Designing an antibody Fv against ribonuclease VapC

A helix-borne tryptophan is the landmark of this site on ribonuclease VapC. It belongs to a hydrophobic patch beside a broad acidic surface with a few arginines at its edge.

Target sequence: MRFVDANVFIYVLVGSPREDYETARRILRRIEGGEEAITSTAILQEVIDWLEYNGRRREVGDFLKAVNSYLTLRKASPTWEDMLSALDRMEEADLDYVDALTLQIMAREGVEEIYSNDRDFDRVPGVRRIWR

Starting Fv: VH: QVQLQQSDAELVKPGASVKISCKASGYILPRDKMHWVKQKPEQGLEWIGYIRPNSGRTKYNEKFKGKATLTADKSSSTAYMQLNSLTSEDSAVYFCKMHPGDYWGQGTTLTVSS VL: DIVMTQSQKFMSTSLGNRVSVTCKASQNIGRALAWFQQKPGQSPKTLIYSASTRASGVPDRFTGSGSGTDFTLTINNVQSEDLAEYFCQQYSTVHRTFGGGTKLEIK

A model of the two together, with the target as the first chain:
């Protein structure tokens, strides 16, 4: 099972650069085809915030409907304990809070692989980044 | 396709400041980073730091704290690097680089001359 | 800081040959290594990341190998357009560091 980072959704919403779009599309098509995956409501909120900031507020409903249609995509909500524990990860690894929260949720869910174009995940011990 | 366009070459006197711009032609994603790199002839490449344009969060190489200040304007998709108290050691080509997409700006040549 | 060492400052070869550029990290960086190509008068271009993954549009004749502290960029069937300087970079820490570079000349 793999965690789905925000950039997977955003590359599909933007449609460029072409190679990153194609990779993100393949990832989501595997999940649509039944691959089990997980994301968090914090990741989805980040995508929603990005849509609103870029004048695409009217697409929020369609985005959430699309995400809801992925039957094998689990959505984890951060717990209060996750939010507190993420502070330690943020300080120890010099991460932004959202990255630290993602890693905390992955650890709680026993997930060691992440779909992300962000090669900074390559420096995180115990996490394998997938971009194919 | 993302393209990064940097401001033109600068010729400045010691003690002055300069502000180099780097404009992205495409979307900037929420956690994208704009890195800045210094290249002197025969001395190779040095990482200066990065800014996340969407949040304003910065990280600096300790060597460049106080020398460089990184800022961004989200509305124009432009990152800036200000270099202060210029000396001849600051003469170099400066690149911006988008992460994760691996897009490099064309470089801005800074010449500090008396 | 993690020191990246490219002990070969200059290399000379002929068209069609195979060359290897080496890079050594002062501590274990896992696979968090990138290779860049910089042609004269141009910006750097990413060739390899994650030690061995080719960036988009990079020809198959460029391959990367290694992990931990010892890394190699191999250029098979060297072409005239491969005249460039080659840098390694570690990104296992927020503070990126680069190797000193290896200039490839083609005779």
């Amino acid at each position: 099972m793999r965690f789905v980072d925000a950039n997977v959704f955003i590359y599909v919403l933007v449609g460029s650069p072409r190679e990153d779009y194609e990779t993100a599309r393949r990832i989501l098509r595997r999940i649509e085809g039944g691959e089990e995956a997980i994301t968090s409501t914090a990741i989805l909120q980040e995508v929603i915030d990005w849509l609103e900031y870029n004048g695409r507020r009217r697409e929020v409903g369609d985005f959430l409907k699309a995400v809801n249609s992925y039957l094998t995509l689990r959505k984890a909500s951060p717990t209060w304990e996750d939010m507190l524990s993420a502070l330690d990860r943020m300080e120890e690894a010099d991460l932004d809070y959202v990255d630290a929260l993602t890693l905390q949720i992955m650890a709680r869910e026993g997930v060691e692989e992440i779909y992300s174009n962000d090669r900074d995940f390559d420096r995180v011990p115990g996490v394998r980044r997938i971009w194919r | 396709q993302v393209q990064l366009q940097q401001s033109d070459a600068e010729l400045v006197k010691p003690g002055a400041s300069v502000k180099i711009s780097c404009k992205a032609s495409g979307y900037i994603l929420p956690r994208d980073k704009m890195h800045w790199v210094k290249q002197k002839p025969e001395q190779g490449l040095e990482w200066i730091g990065y800014i996340r344009p969407n949040s304003g969060r910065t990280k600096y190489n300790e060597k460049f704290k106080g020398k460089a200040t990184l800022t961004a304007d989200k509305s124009s998709s432009t990152a800036y690097m200000q270099l202060n108290s210029l000396t001849s050691e600051d003469s170099a080509v400066y690149f911006c680089k988008m992460h994760p997409g691996d897009y490099w700006g064309q470089g801005t040549t800074l010449t500090v001359s008396s | 800081d993690i020191v990246m060492t490219q002990s070969q400052k200059f290399m000379s070869t002929s068209l069609g040959n195979r060359v290897s550029v080496t890079c050594k990290a002062s501590q274990n960086i896992g696979r968090a290594l990138a290779w860049f190509q910089q042609k004269p008068g141009q910006s750097p271009k990413t060739l390899i990341y994650s030690a061995s993954t080719r960036a988009s549009g990079v020809p198959d004749r460029f391959t990367g190998s290694g992990s931990g502290t010892d890394f190699t960029l191999t250029i098979n069937n060297v072409q005239s357009e491969d005249l460039a300087e080659y840098f390694c970079q570690q990104y296992s820490t927020v503070h990126r560091t680069f190797g000193g570079g290896t200039k490839l000349e083609i005779k």

HC and LC mark the binder's heavy and light chains, and residues without a prefix belong to the target. Numbering is sequential along each chain and follows no antibody scheme. All structures and outcomes here come from computation, and none was measured in an experiment. Each step mutates the parent, the best design so far.

1. Q: HC P30 in CDR-H1 rests against I10, E46 and W50, HC R57 in CDR-H2 pairs with D94 and D96, and LC Y91 in CDR-L3 touches R119 and hydrogen-bonds to D122. What do HC P30T, HC R57W and LC Y91D do together?
A: The modelled interface deteriorates, and the parent stays. HC T30 only grazes W50, HC W57 lies against M90 and D96, and LC D91 forms a salt bridge with R119. The new contacts probably fail to repay the lost proline packing and arginine salt bridges.

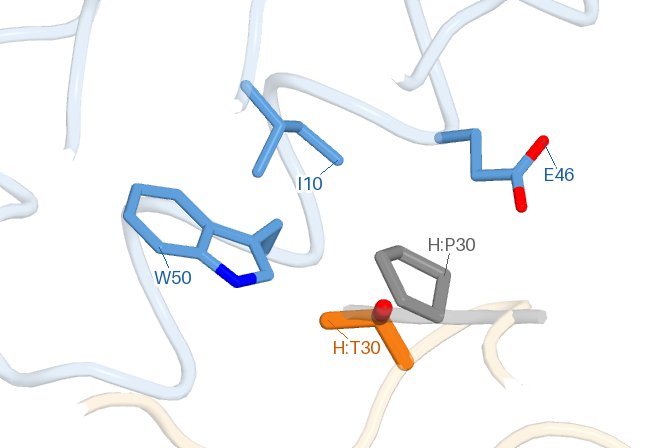
HC P30T, with the old side chain in gray, the new one in orange, and target I10, E46 and W50 in blue. Throughout, dashed lines are the polar contacts of just the one model drawn; only those that persist from model to model count as bonds in the text.

2. Q: HC P30 sits against I10, E46 and W50, while HC K33 in CDR-H1 pairs with D120 and HC D102 in CDR-H3 with R119. How does a design with HC P30R, HC K33G and HC D102E fare?
A: It is expected to be a much weaker binder and is dropped. It cannot be placed reliably on the target, so its contacts are unknown. Replacing a rigid proline and adding a flexible glycine may unsettle CDR-H1, and glycine cannot form the lysine's salt bridge.

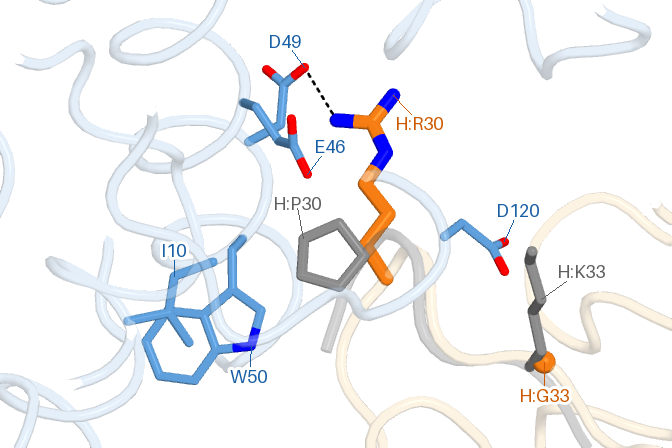
HC P30R and HC K33G with target I10, E46, D49, W50 and D120.

3. Q: HC H99 in CDR-H3 hydrogen-bonds to D118 and leans on R119 and D120, whereas LC A32 in CDR-L1 has no lasting contact. What follows from HC H99N with LC A32V?
A: The modelled interface improves, and both mutations enter the parent. HC N99 has no stable partner, but LC V32 reaches D122 and HC Y103 gains a hydrogen bond to D20. The larger valine may fill a gap, though neither mutation is tested alone.

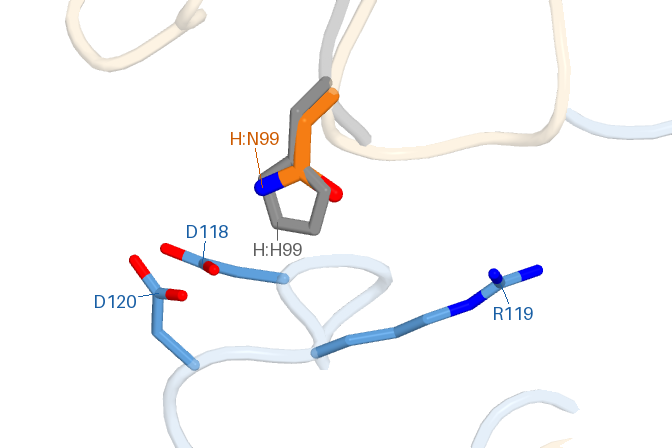
HC H99N with target D118, R119 and D120.

4. Q: LC T93 in CDR-L3 just brushes R123. Does LC T93S matter?
A: The modelled interface is essentially unchanged, so the parent keeps threonine. Serine brushes R123 in the same way, suggesting that the methyl group contributes little.

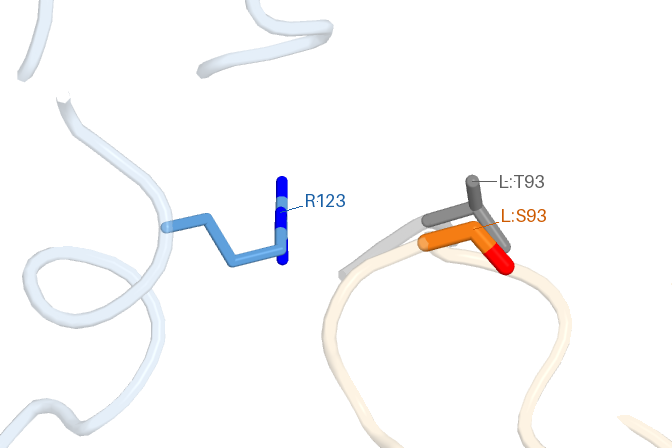
LC T93S with target R123.

5. Q: LC R31 in CDR-L1 makes no persistent contact. What is the effect of LC R31N?
A: It is computed to be neutral and is not kept. Asparagine also finds no partner, so the charge here probably lies too far from the target to count.

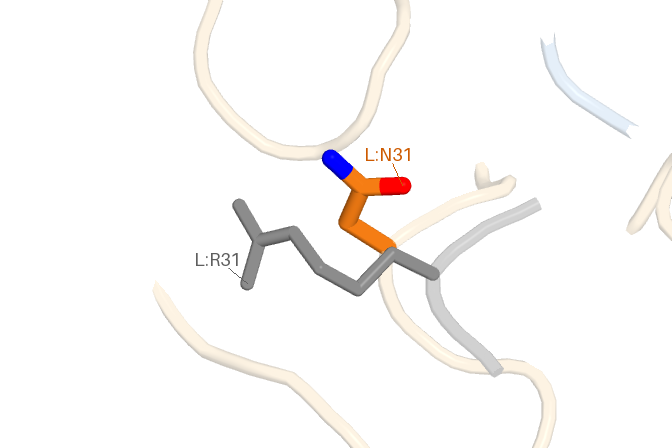
LC R31N, with no target residue near enough to draw.

6. Q: HC P100 in CDR-H3 lies against N117 and D118, while HC S55 in CDR-H2 and LC G30 in CDR-L1 do not engage the target. What happens with HC S55T, HC P100I and LC G30N?
A: The combination is expected to help and becomes the parent. HC I100 keeps the proline's partners, and the other two new residues remain unengaged. HC N99 gains a hydrogen bond to D120. HC Y27 leaves N54 to meet I10 and hydrogen-bond to the S16 backbone, while HC V2 loses touch with P17. Removing the proline may let the heavy chain settle differently, but the credit cannot be divided.

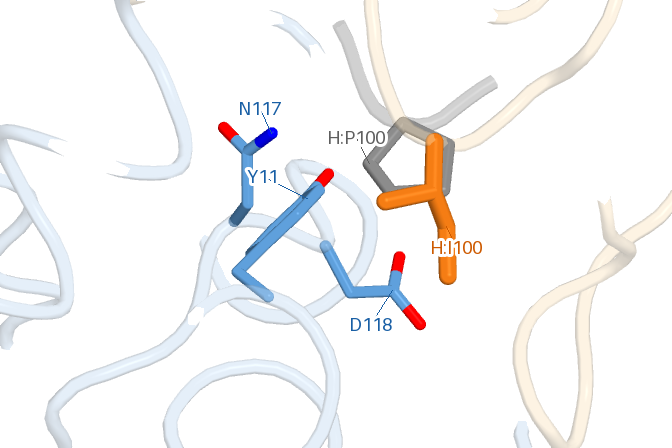
HC P100I with target Y11, N117 and D118.

7. Q: LC R31, now beside LC N30, still has no steady partner. What does LC R31N do in this parent?
A: Again the modelled interface hardly changes, and arginine stays. The asparagine remains out of contact, consistent with a peripheral position.

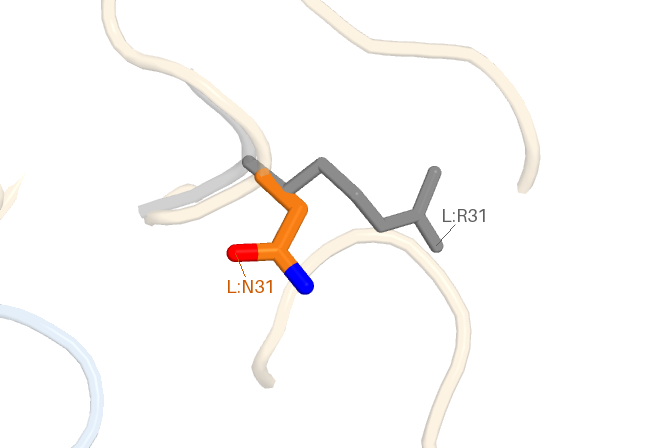
LC R31N, with no target residue within drawing range.

8. Q: HC D32 in CDR-H1 has no stable contact with the target. What comes of lengthening it through HC D32E?
A: The mutation is computed to be favorable and is carried forward. HC E32 has no stable contact either, although HC V2 returns to P17. The contacts do not really explain the gain, which may be an indirect effect on the loop.

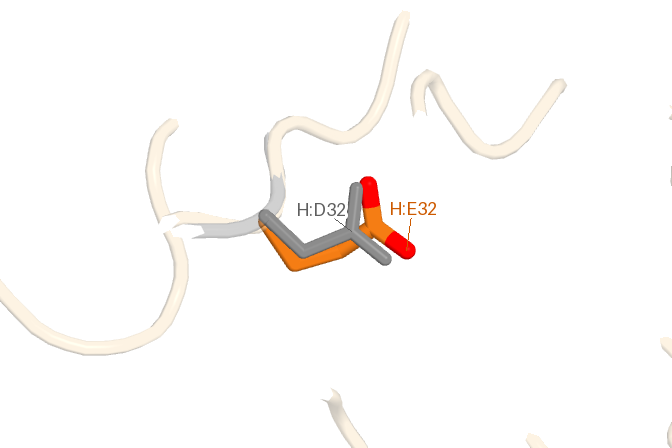
HC D32E, with no target residue close enough to show.

9. Q: HC Y27 in CDR-H1 nestles against I10, V14 and W50 and hydrogen-bonds to the S16 backbone. LC S50 in CDR-L2 hydrogen-bonds to D122. How do HC Y27F and LC S50D affect the design?
A: Predicted binding stays about level, and neither is kept. HC F27 contacts Y11, V14, P17 and W50, LC D50 sits against the like-charged D122, and HC G101 gains a backbone hydrogen bond with N117. Aromatic packing and the new bond may offset the repulsion and the lost hydrogen bonds.

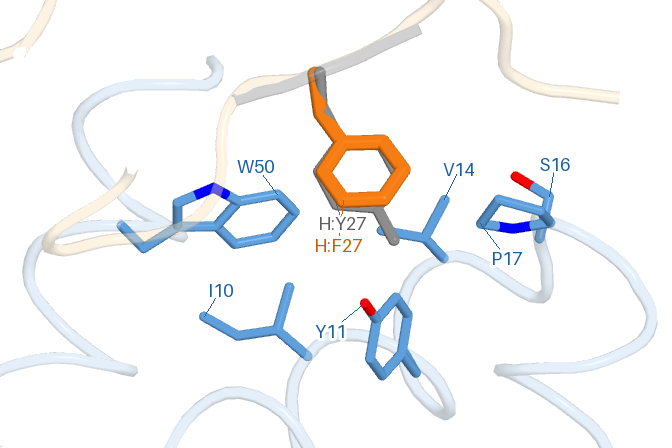
HC Y27F with target I10, Y11, V14, S16, P17 and W50.

10. Q: HC R52 in CDR-H2 forms a salt bridge with D96, and HC N99 hydrogen-bonds to D118 and D120. What results from HC R52W plus HC N99R?
A: The modelled interface deteriorates sharply, so the parent stands. HC W52 touches D96 but cannot pair with its charge. HC R99 bridges to D120 and HC R31 to D96, yet HC Y27 loses I10 and S16, and HC V2 loses P17. The bulky replacements may shift the heavy chain at a cost that new salt bridges do not cover.

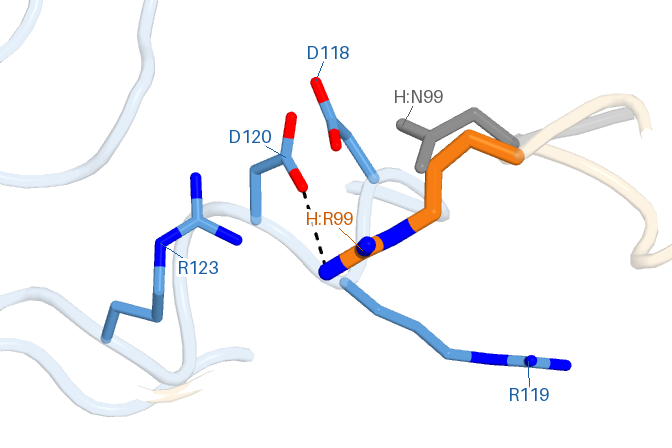
HC N99R with target D118, R119, D120 and R123.

11. Q: HC R31 in CDR-H1 forms salt bridges with D5, E46 and D99 and touches D96 and V98. Its neighbor HC P30 fits against I10, E46 and W50. What about HC P30L with HC R31F?
A: The pair is expected to hurt badly and is discarded. HC L30 moves to Y53 and HC F31 to D49 and W50, while HC Y27 loses S16 and W50 and HC L29 loses N7. Phenylalanine cannot complement clustered carboxylates, which plausibly contributes to the loop's displacement.

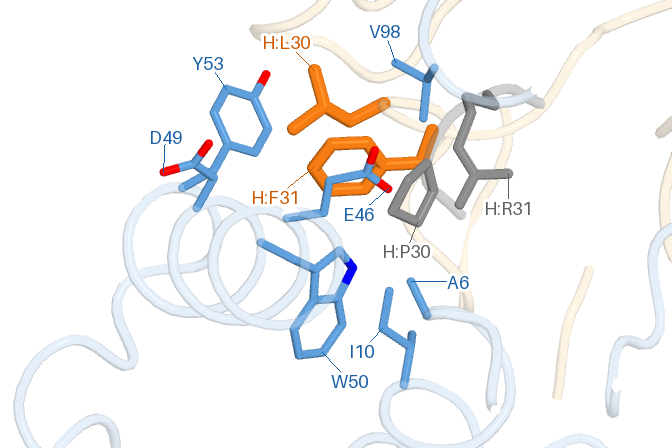
HC R31F and HC P30L with target I10, E46, D49, W50, Y53 and V98.

12. Q: In CDR-H1, the backbone of HC I28 hydrogen-bonds to W50, and HC L29 tucks against N7, I10 and Y11. How does the design respond to HC I28V and HC L29F?
A: A far weaker binder is expected, and the parent is retained. HC V28 touches W50 without the hydrogen bond, HC F29 has no settled contact, and HC Y27 loses V14, S16 and W50. The phenyl ring may be too large for the leucine's niche, though the valine could share the blame.

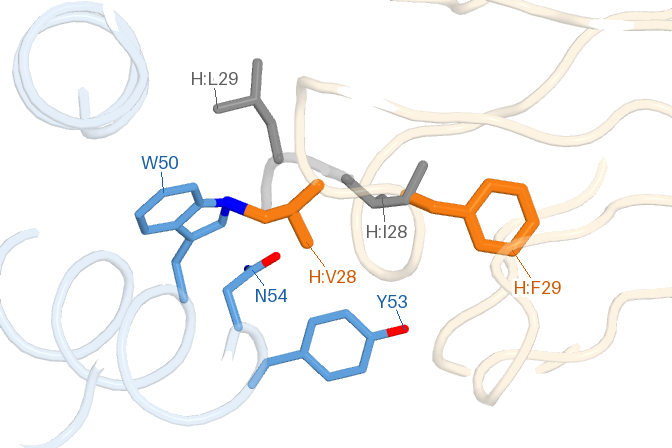
HC L29F and HC I28V, with the old binder laid onto the new pose, beside target W50, Y53 and N54.

13. Q: HC R31 pairs with D5, E46 and D99, framework residue LC Y49 lies against R119 and R129, and LC S56 in CDR-L2 skims E19. What do HC R31F, LC Y49F and LC S56A produce?
A: The set is computed to be strongly unfavorable and is rejected. LC F49 keeps the tyrosine's partners and LC A56 meets E19, but HC F31 holds on to nothing. As in step 11, HC Y27 loses S16 and HC L29 loses N7. Losing the arginine is the likeliest shared cause, although neither step isolates it.

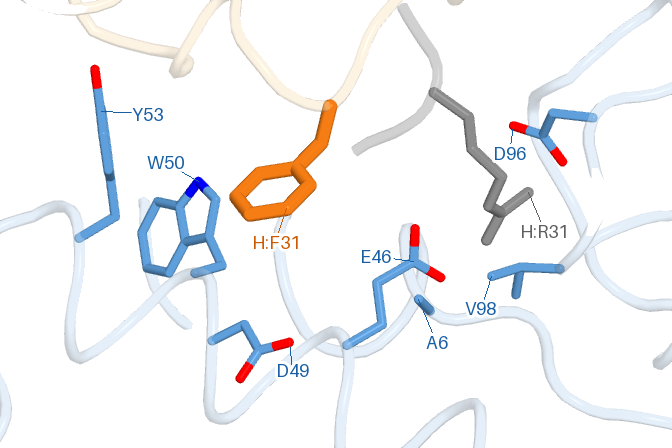
HC R31F with target E46, D49, W50, Y53, D96 and V98.

14. Q: HC Y27 contacts I10, V14, S16 and W50, HC L29 contacts N7, I10 and Y11, and HC Y50 in CDR-H2 hydrogen-bonds to D94. Where do HC Y27R, HC L29I and HC Y50S lead?
A: They are expected to hurt, leaving the parent in place. HC R27 lies on W50 and N54 near the like-charged R56, HC I29 keeps N7 and Y11 but misses I10, and HC S50 does not reach D94. Thinner coverage of the hydrophobic patch and charge repulsion are plausible causes.

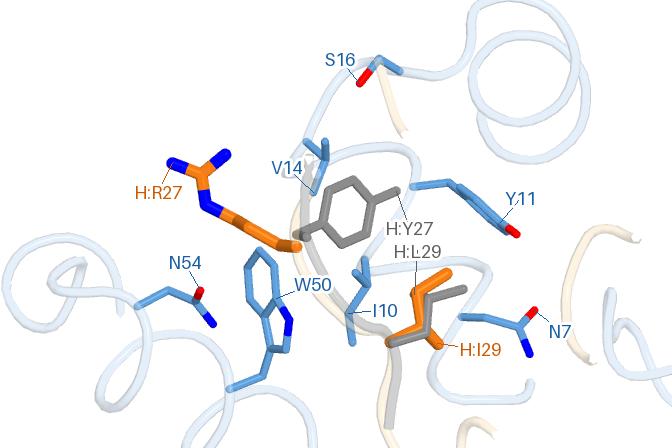
HC Y27R and HC L29I with target N7, I10, Y11, V14, S16, W50 and N54.

15. Q: HC Y50 hydrogen-bonds to D94, HC R57 now only grazes D96, and LC Y91 rests on R119 and D122, hydrogen-bonding to the latter. What is the net effect of HC Y50E, HC R57H and LC Y91N?
A: The modelled interface is about as good as before, and the parent stays. HC E50 and HC H57 lack steady partners, and LC N91 only skims R119, D120 and R123. HC K59 takes over the D94 salt bridge from HC K33, and HC G101 gains a backbone hydrogen bond with N117, which may compensate. This tolerance points toward HC P30T as the problem in step 1, though the substitutions and parent differ.

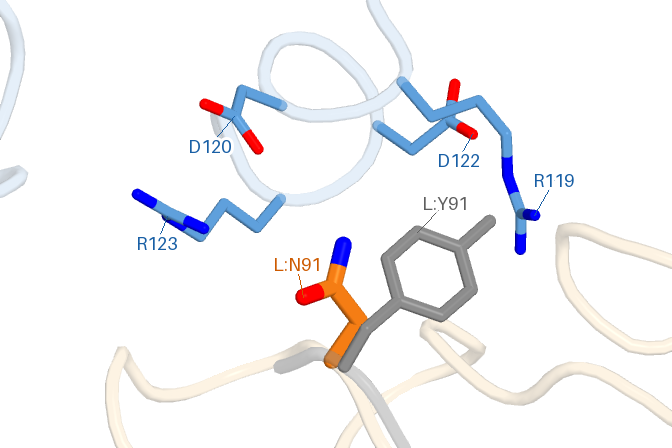
LC Y91N with target R119, D120, D122 and R123.

The best design is the parent from step 8, which is expected to be a much stronger binder than the starting Fv. It carries HC D32E, HC S55T, HC H99N, HC P100I, LC G30N and LC A32V.

Final Fv: VH: QVQLQQSDAELVKPGASVKISCKASGYILPREKMHWVKQKPEQGLEWIGYIRPNTGRTKYNEKFKGKATLTADKSSSTAYMQLNSLTSEDSAVYFCKMNIGDYWGQGTTLTVSS VL: DIVMTQSQKFMSTSLGNRVSVTCKASQNINRVLAWFQQKPGQSPKTLIYSASTRASGVPDRFTGSGSGTDFTLTINNVQSEDLAEYFCQQYSTVHRTFGGGTKLEIK

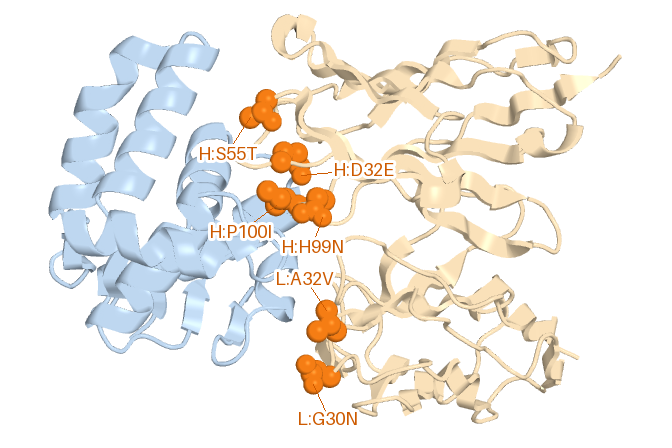
The final complex, with the target in pale blue, the binder in pale orange and side chains that differ from the start as orange spheres.

The predictions favor a CDR-H1 that spans the hydrophobic patch and the acidic cluster. That means an aromatic ring at HC 27 against V14 and W50, leucine at HC 29 against N7, I10 and Y11, proline at HC 30 beside W50, and arginine at HC 31 among D5, E46 and D99. Around this core, the best model answers other acids with positive side chains: HC R52 at D96, and HC K33 and LC R96 at D120.

The computed gains come with a small polar residue at HC 99, isoleucine at HC 100, valine at LC 32 and glutamate at HC 32, of which only the last is tested alone. LC 31 and LC 93 appear indifferent to the changes tried. Judging from combined mutations, the predictions argue against replacing HC P30 or HC R31, placing a positive charge at HC 27 or a ring at HC 29, and adding bulk at HC 52 and HC 99 together.